# Design review: a nanobody against RsfS

The target is ribosomal silencing factor RsfS.

Target sequence: MSDAEKLKDAAVAALEDYKAEDIRVLDVRDLTDVTDYMIVSNGTSSLHTRAVARNMVDDLKKLGHRPLNEEGDGESNDWVLVDYGDVIVHVMMKEARDFYDLEKFWGEDMQQLVKAARESQ

Starting nanobody, numbered sequentially along the chain: EVQLLESGGGLVQPGGSLRLSCAASGRTFSIISMAWFRQAPGKERELVSEINSGGITRYADSVKGRFTISRDNSKNTLYLQMNSLKPEDTAVYYCNALAIENPGQTDYWGQGTLVTVSS

In silico complex, binder last:
Amino acid sequence: MSDAEKLKDAAVAALEDYKAEDIRVLDVRDLTDVTDYMIVSNGTSSLHTRAVARNMVDDLKKLGHRPLNEEGDGESNDWVLVDYGDVIVHVMMKEARDFYDLEKFWGEDMQQLVKAARESQ
Amino acid sequence: EVQLLESGGGLVQPGGSLRLSCAASGRTFSIISMAWFRQAPGKERELVSEINSGGITRYADSVKGRFTISRDNSKNTLYLQMNSLKPEDTAVYYCNALAIENPGQTDYWGQGTLVTVSS
């Protein structure tokens, strides 16, 4: 199991422990060079969303993983992003998750663009 | 590294229309949404409308039914059609693009274009 896969699994476990909803893992290694995995989930409120992200960061710190960057953890934000390099974790309000639809973007839409680029002359 | 350039602002009478444009250039592949924001004097900047990469739109309540956001992917250009304009729509309108880049998400902003609604 690669270091990225171990980190991904640890992040998913923490999100489950803190009751993040509908946790999805996107393998984006063939789609972008930004990261290996994106994890998308939602909280039940703005407070829960931020708490899930903070608690995950604290747990993973105990395992020796520190984020490279954290965004959106302010009081009025409904989208927390934690960047570990090989793994990017998104914890969002349900409304933001539905609108931005990262699963469709990095799944269906990006795969179609990559397929089209490979087939063009 | 996305550059945004707005145009189309100006002076218009109440009840009139304007169409704002925002030309995007640079590394546009990572953009997951584009939006229009506005800031009136003495007020906080507010979201007017947003369109995601799949074409789904949302609007502030104050502009629903009067404003239409759209984009032309072949020209990398975002539009805002503003109809039935009111004095309270007076503001500097900013184009925004949200991208997922290393090390994370990045907002890109244009310089803004002034819309004045006055008789």

All structures and binding effects here are computed rather than measured, and may be mistaken.

## Ile56Trp

Ile56, in the binder's CDR2, only grazes target Phe99. With tryptophan here, predicted binding deteriorates relative to the starting design. The mutant has no reliable placement on the target, so contacts cannot explain the loss, though the rigid indole may be too bulky. The starting sequence remains the working design.

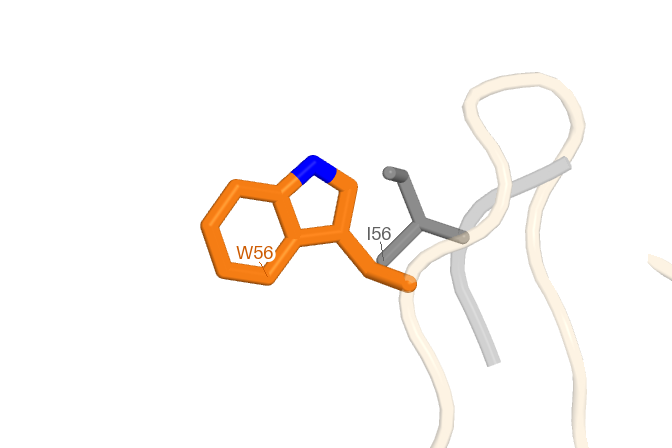
Ile56Trp, with no target residue near enough to draw; close-ups show the old side chain in gray, the new one in orange and target residues in blue. Only one of the repeated predictions is pictured each time, with dashes for its possible hydrogen bonds; the discussion ignores those that don't recur across predictions.

## Arg58Phe

Binder Arg58, in CDR2, lies against target Phe99 and hydrogen-bonds to target Tyr100. The phenylalanine mutant is predicted to underperform the working design by a wide margin, and arginine stays. No dependable complex emerges. A phenyl ring cannot replace the hydrogen bond, which may matter more than adding another aromatic group.

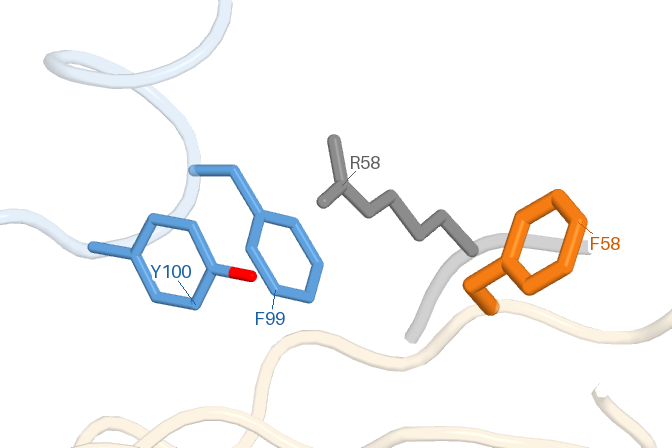
Arg58Phe with target Phe99 and Tyr100.

## Gly104Tyr

Gly104, in the binder's CDR3, makes only marginal contact with target strand residues Glu71, Leu81 and Asp83. The predicted verdict on tyrosine is a gain, and it enters the working design.

Tyr104 rests against all three and target Asn69, hydrogen-bonding to Asn69 and Asp83. Its ring and hydroxyl probably suit this mixed nonpolar and polar surface. The pose also shifts: binder Ile100 moves from target Trp79 to Phe105, and binder Asn102 gains a hydrogen bond to target Thr32 and contact with Val34. Binder Ser53 leaves target Phe105, and binder Gln105 loses its backbone hydrogen bond to target Glu71.

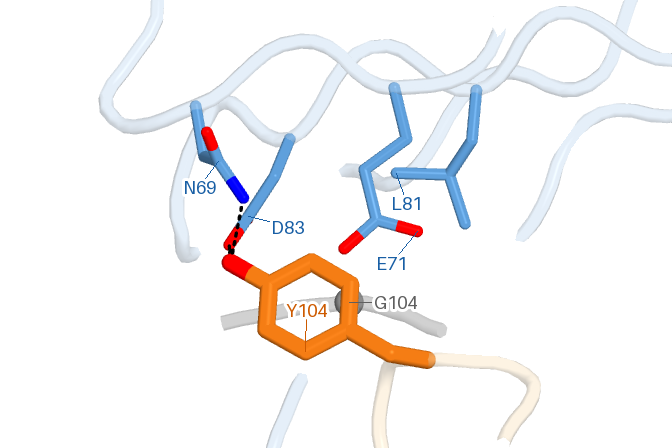
Gly104Tyr with target Asn69, Glu71, Leu81 and Asp83.

## Ser30Val

Binder Ser30, in CDR1, just brushes target Phe105. Valine is expected to disfavor complex formation and is not kept. It does settle against Phe105, but binder Asn102 loses its hydrogen bond to target Thr32 and its contact with target Trp106. The small hydrophobic gain may not repay those losses.

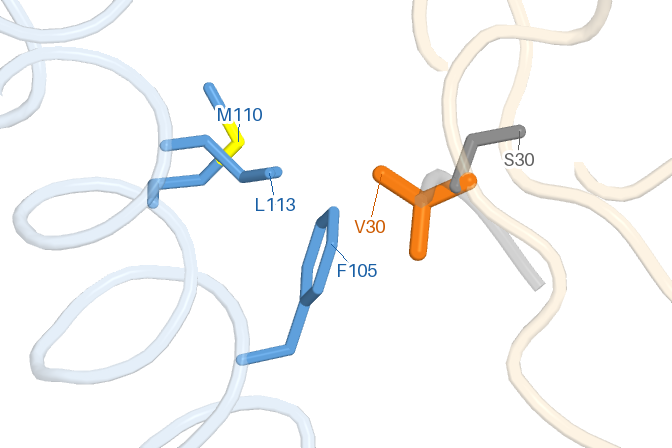
Ser30Val with target Phe105, Met110 and Leu113.

## Tyr104Leu

Binder Tyr104 spans target Asn69, Glu71, Leu81 and Asp83. In the leucine mutant, predicted recognition is far poorer than in the working design, so tyrosine stays. Leucine retains the first three contacts but forms no hydrogen bonds and misses Asp83. Binder Ile100 and Asn102 also lose contacts. Hydrophobic bulk alone seems insufficient here.

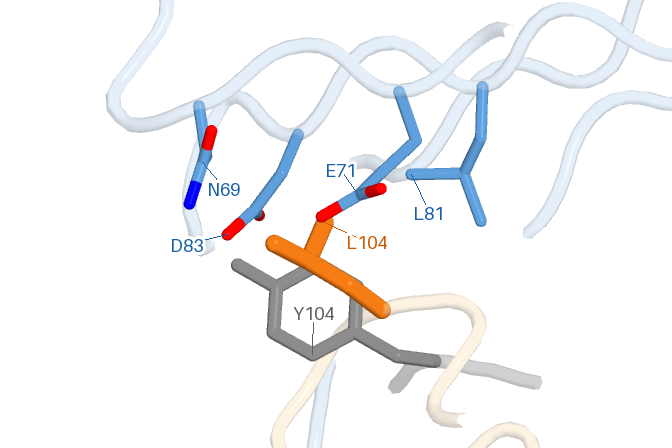
Tyr104Leu with target Asn69, Glu71, Leu81 and Asp83.

## Leu98Gly

Binder Leu98, in CDR3, sits against target Trp79 and Tyr100. The glycine mutant is modelled as a much weaker binder and is set aside. Its position on the target is uncertain. Removing the side chain plausibly leaves a gap beside both rings and loosens the loop.

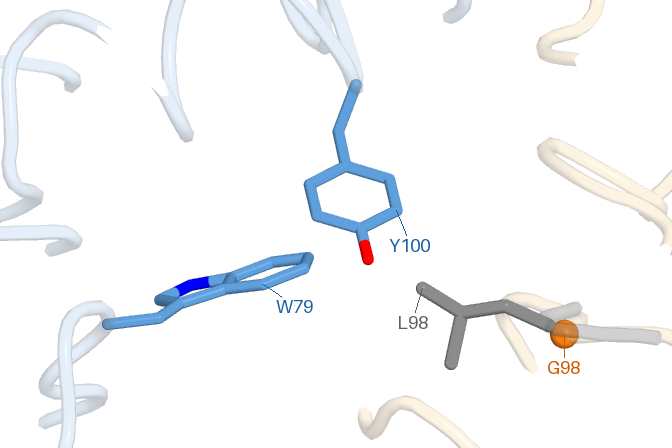
Leu98Gly with target Trp79 and Tyr100.

## Ser33His

Binder Ser33, in CDR1, contacts target Tyr100. With histidine, computed binding declines, and the working design keeps serine. His33 reaches both Phe99 and Tyr100 on the target, and binder Phe29 and Ile56 gain contacts. However, binder Ile32 and Glu50 lose their hold on Tyr100, including the Glu50 hydrogen bond. The imidazole probably crowds out more useful interactions.

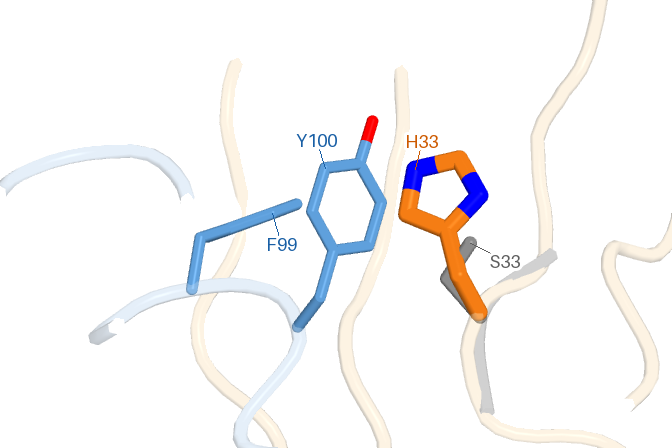
Ser33His with target Phe99 and Tyr100.

## Ile32Phe

Binder Ile32, in CDR1, nestles among target Trp79, Tyr100 and Phe105. The phenylalanine mutant falls far short of the working design in predicted binding and is dropped. Phe32 finds no consistent contact, and CDR3 contacts rearrange, with binder Asn102 losing target Thr32 and Val34. This aromatic cluster seems to fit a compact branched chain better than another ring.

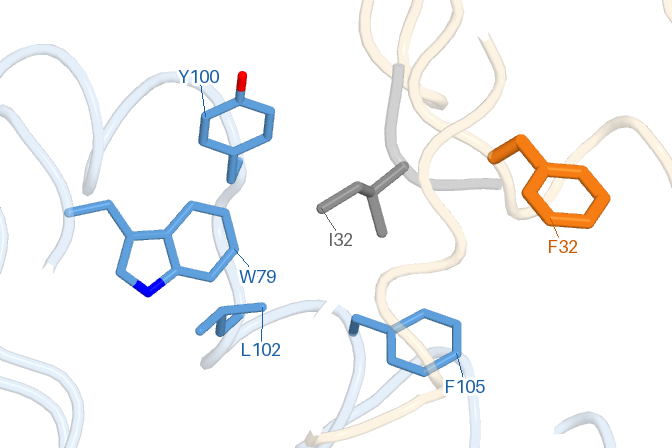
Ile32Phe with target Trp79, Tyr100, Leu102 and Phe105.

## Ile56Leu

Binder Ile56 lies at the fringe of target Phe99. The computed verdict on leucine is roughly neutral, so isoleucine stays. Leu56 makes fuller contact with Phe99, but extra packing at this edge apparently adds little.

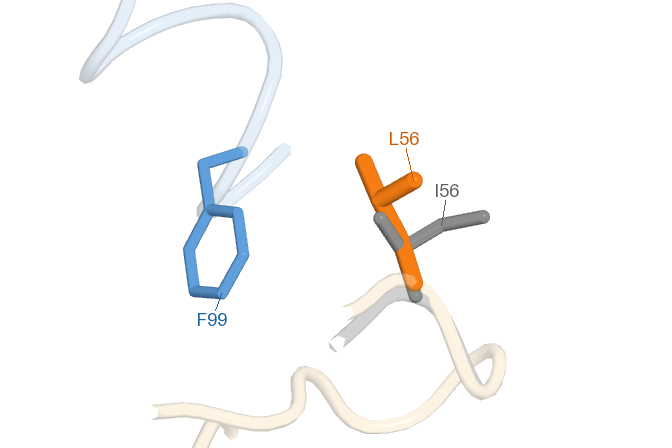
Ile56Leu with target Phe99.

## Tyr104Asp

Binder Tyr104 covers target Glu71 and Leu81 while hydrogen-bonding to Asn69 and Asp83. Aspartate is predicted to strongly disfavor complex formation and is not adopted. It keeps only a hydrogen bond to Asn69, and neighboring CDR3 contacts shift. Lost ring packing and a negative charge near two target carboxylates are both likely costs.

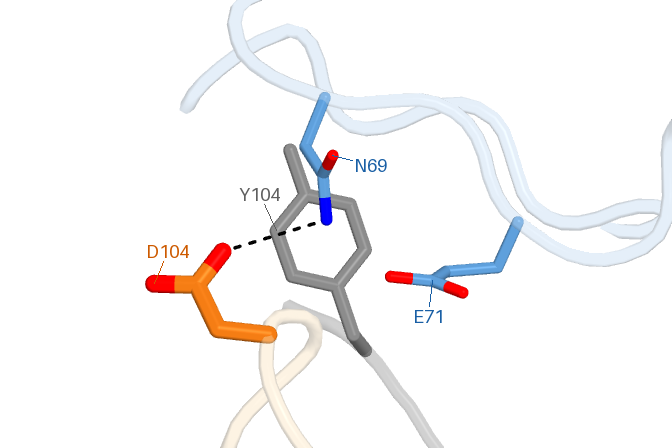
Tyr104Asp with target Asn69 and Glu71, the old binder overlaid on the new pose.

## Ile56Met

Methionine replaces binder Ile56, which scarcely reaches target Phe99. Predicted recognition is about equal to that of the working design, which stays unchanged. Like leucine, methionine leans on Phe99 without evident benefit, suggesting that this position tolerates medium-sized nonpolar chains.

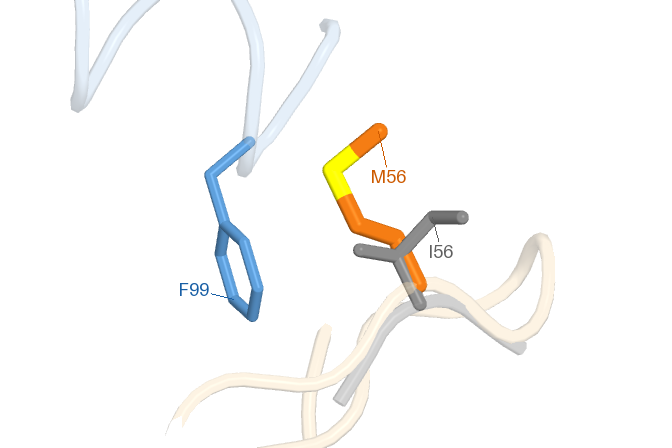
Ile56Met with target Phe99.

## Leu98Phe

Phenylalanine replaces binder Leu98, which contacts target Trp79 and Tyr100. The mutant is computed to bind far more weakly, and leucine is retained. There is no trustworthy complex to inspect. Since glycine also fares badly, the site probably needs something close to leucine in size and shape.

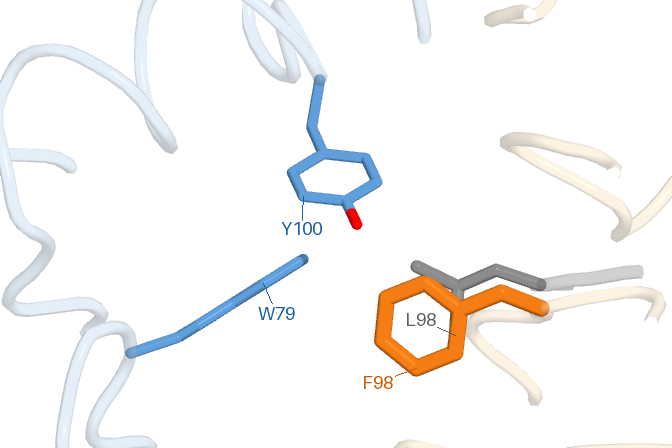
Leu98Phe with target Trp79 and Tyr100.

## Ser53Arg

Binder Ser53, in CDR2, has only glancing contact with target Lys104 and Asp109. With arginine, predicted binding improves, and the substitution joins Tyr104 in the working design. Arg53 lies along target Phe105 and forms a salt bridge with Asp109, while binder Phe29 gains contact with target Phe105, Asp109 and Met110. Arginine likely supplies both the reach and the complementary charge that serine lacks.

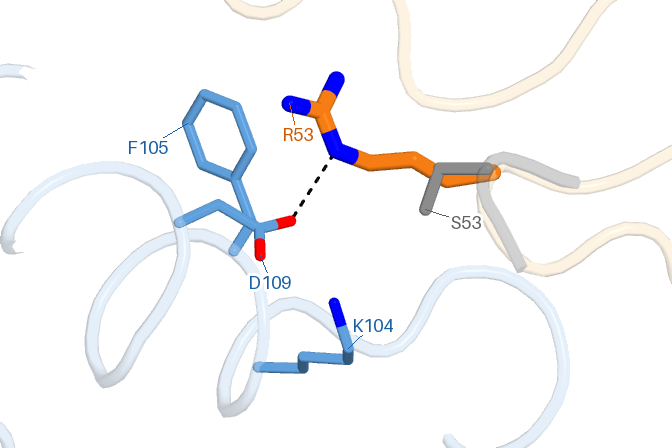
Ser53Arg with target Lys104, Phe105 and Asp109.

## Tyr104Thr

Threonine replaces binder Tyr104, which engages target Asn69, Glu71, Leu81 and Asp83. The predicted verdict is a large loss, and tyrosine remains. Thr104 touches only Glu71 and Leu81. It has a hydroxyl, but is presumably too short to deliver it to tyrosine's hydrogen-bond partners.

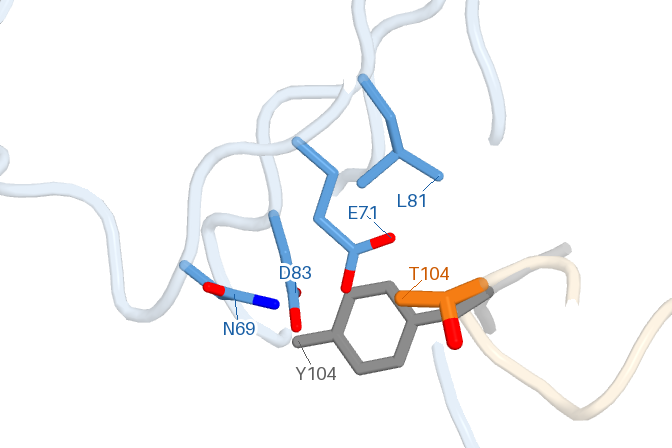
Tyr104Thr with target Asn69, Glu71, Leu81 and Asp83.

## Ser30Trp

Binder Ser30 still only skims target Phe105. Tryptophan is expected to favor complex formation and is carried into the working design. Trp30 rests on both Phe105 and Met110 of the target, although binder Tyr104 loses its hydrogen bond to target Asn69. The indole probably covers more of this hydrophobic helical surface than valine can, though the valine mutant also lacks Arg53, so the comparison is imperfect.

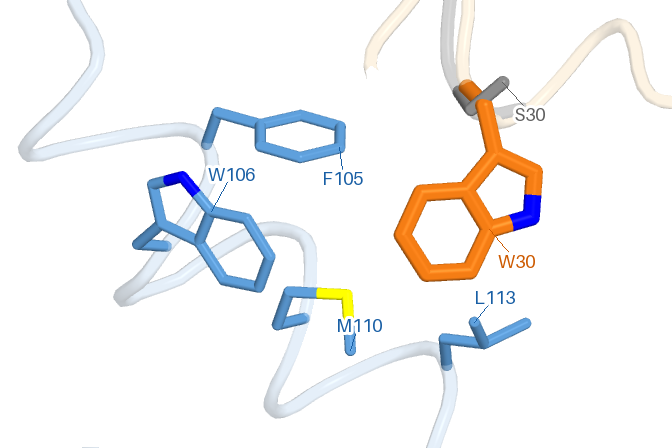
Ser30Trp with target Phe105, Trp106, Met110 and Leu113.

## Asn52Asp

Binder Asn52, in CDR2, contacts target Phe99 and hydrogen-bonds to its backbone. The aspartate mutant is predicted to be a much weaker binder, so asparagine stays. Its binding geometry is unresolved. Aspartate has a similar shape but lacks the amide donor, so it may forfeit the backbone bond while bringing negative charge near target Asp98.

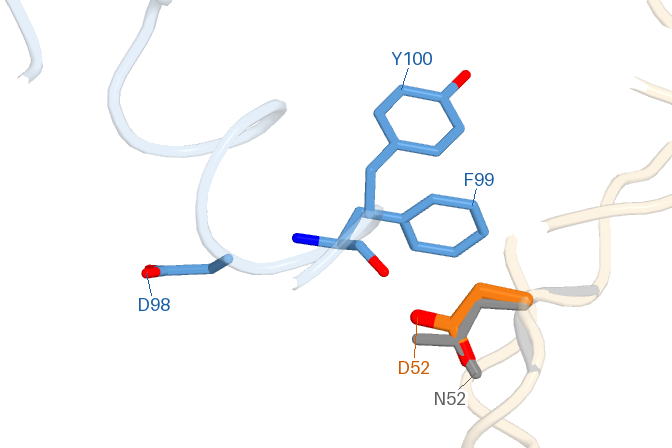
Asn52Asp with target Asp98, Phe99 and Tyr100, the mutant overlaid on the earlier design's pose.

## The final design

The best design combines Ser30Trp, Ser53Arg and Gly104Tyr. Its predicted binding is far better than that of the starting nanobody, and its interface is modelled with confidence.

Final sequence: EVQLLESGGGLVQPGGSLRLSCAASGRTFWIISMAWFRQAPGKERELVSEINRGGITRYADSVKGRFTISRDNSKNTLYLQMNSLKPEDTAVYYCNALAIENPYQTDYWGQGTLVTVSS

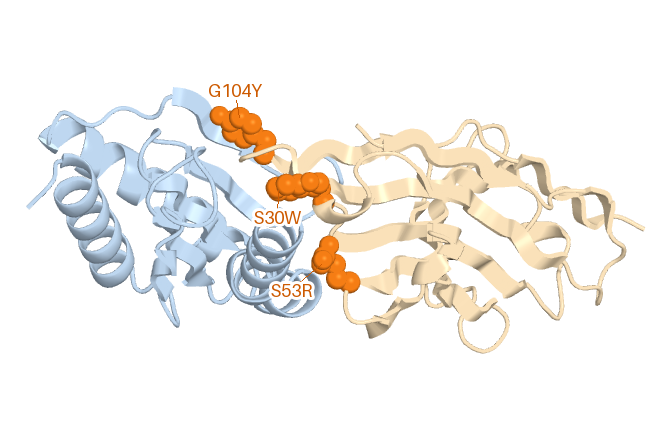
The whole final complex, with the target in pale blue, the binder in pale orange and the side chains that differ from the start as orange spheres.

## What RsfS wants from a binder

Around target Trp79, Phe99, Tyr100 and Phe105, the predictions favor a close fit: branched aliphatic chains at binder Ile32 and Leu98, and a small residue at Ser33. Polar partners complete this core, with binder Glu50 and Arg58 hydrogen-bonding to target Tyr100, and binder Asn52 to the target Phe99 backbone.

Beyond it, they favor longer side chains matched to nearby chemistry. Binder position 104 prefers tyrosine, which covers target Leu81 and hydrogen-bonds to Asp83. Position 53 benefits from a long cation facing target Asp109, and position 30 from a large aromatic against target Phe105 and Met110, alongside binder Phe29. Binder Ile100, Asn102 and Pro103 extend the interface over target Trp106 and Val34, but their preferences are untested.

On the binder, the predictions argue against rings at 32, 33, 58 and 98, glycine at 98, aspartate at 52, valine at 30, and leucine, aspartate or threonine at 104. Position 56 accepts leucine or methionine without gain, but not tryptophan. Added contact is predicted to help most where the hydrogen bonds and packing of the core survive.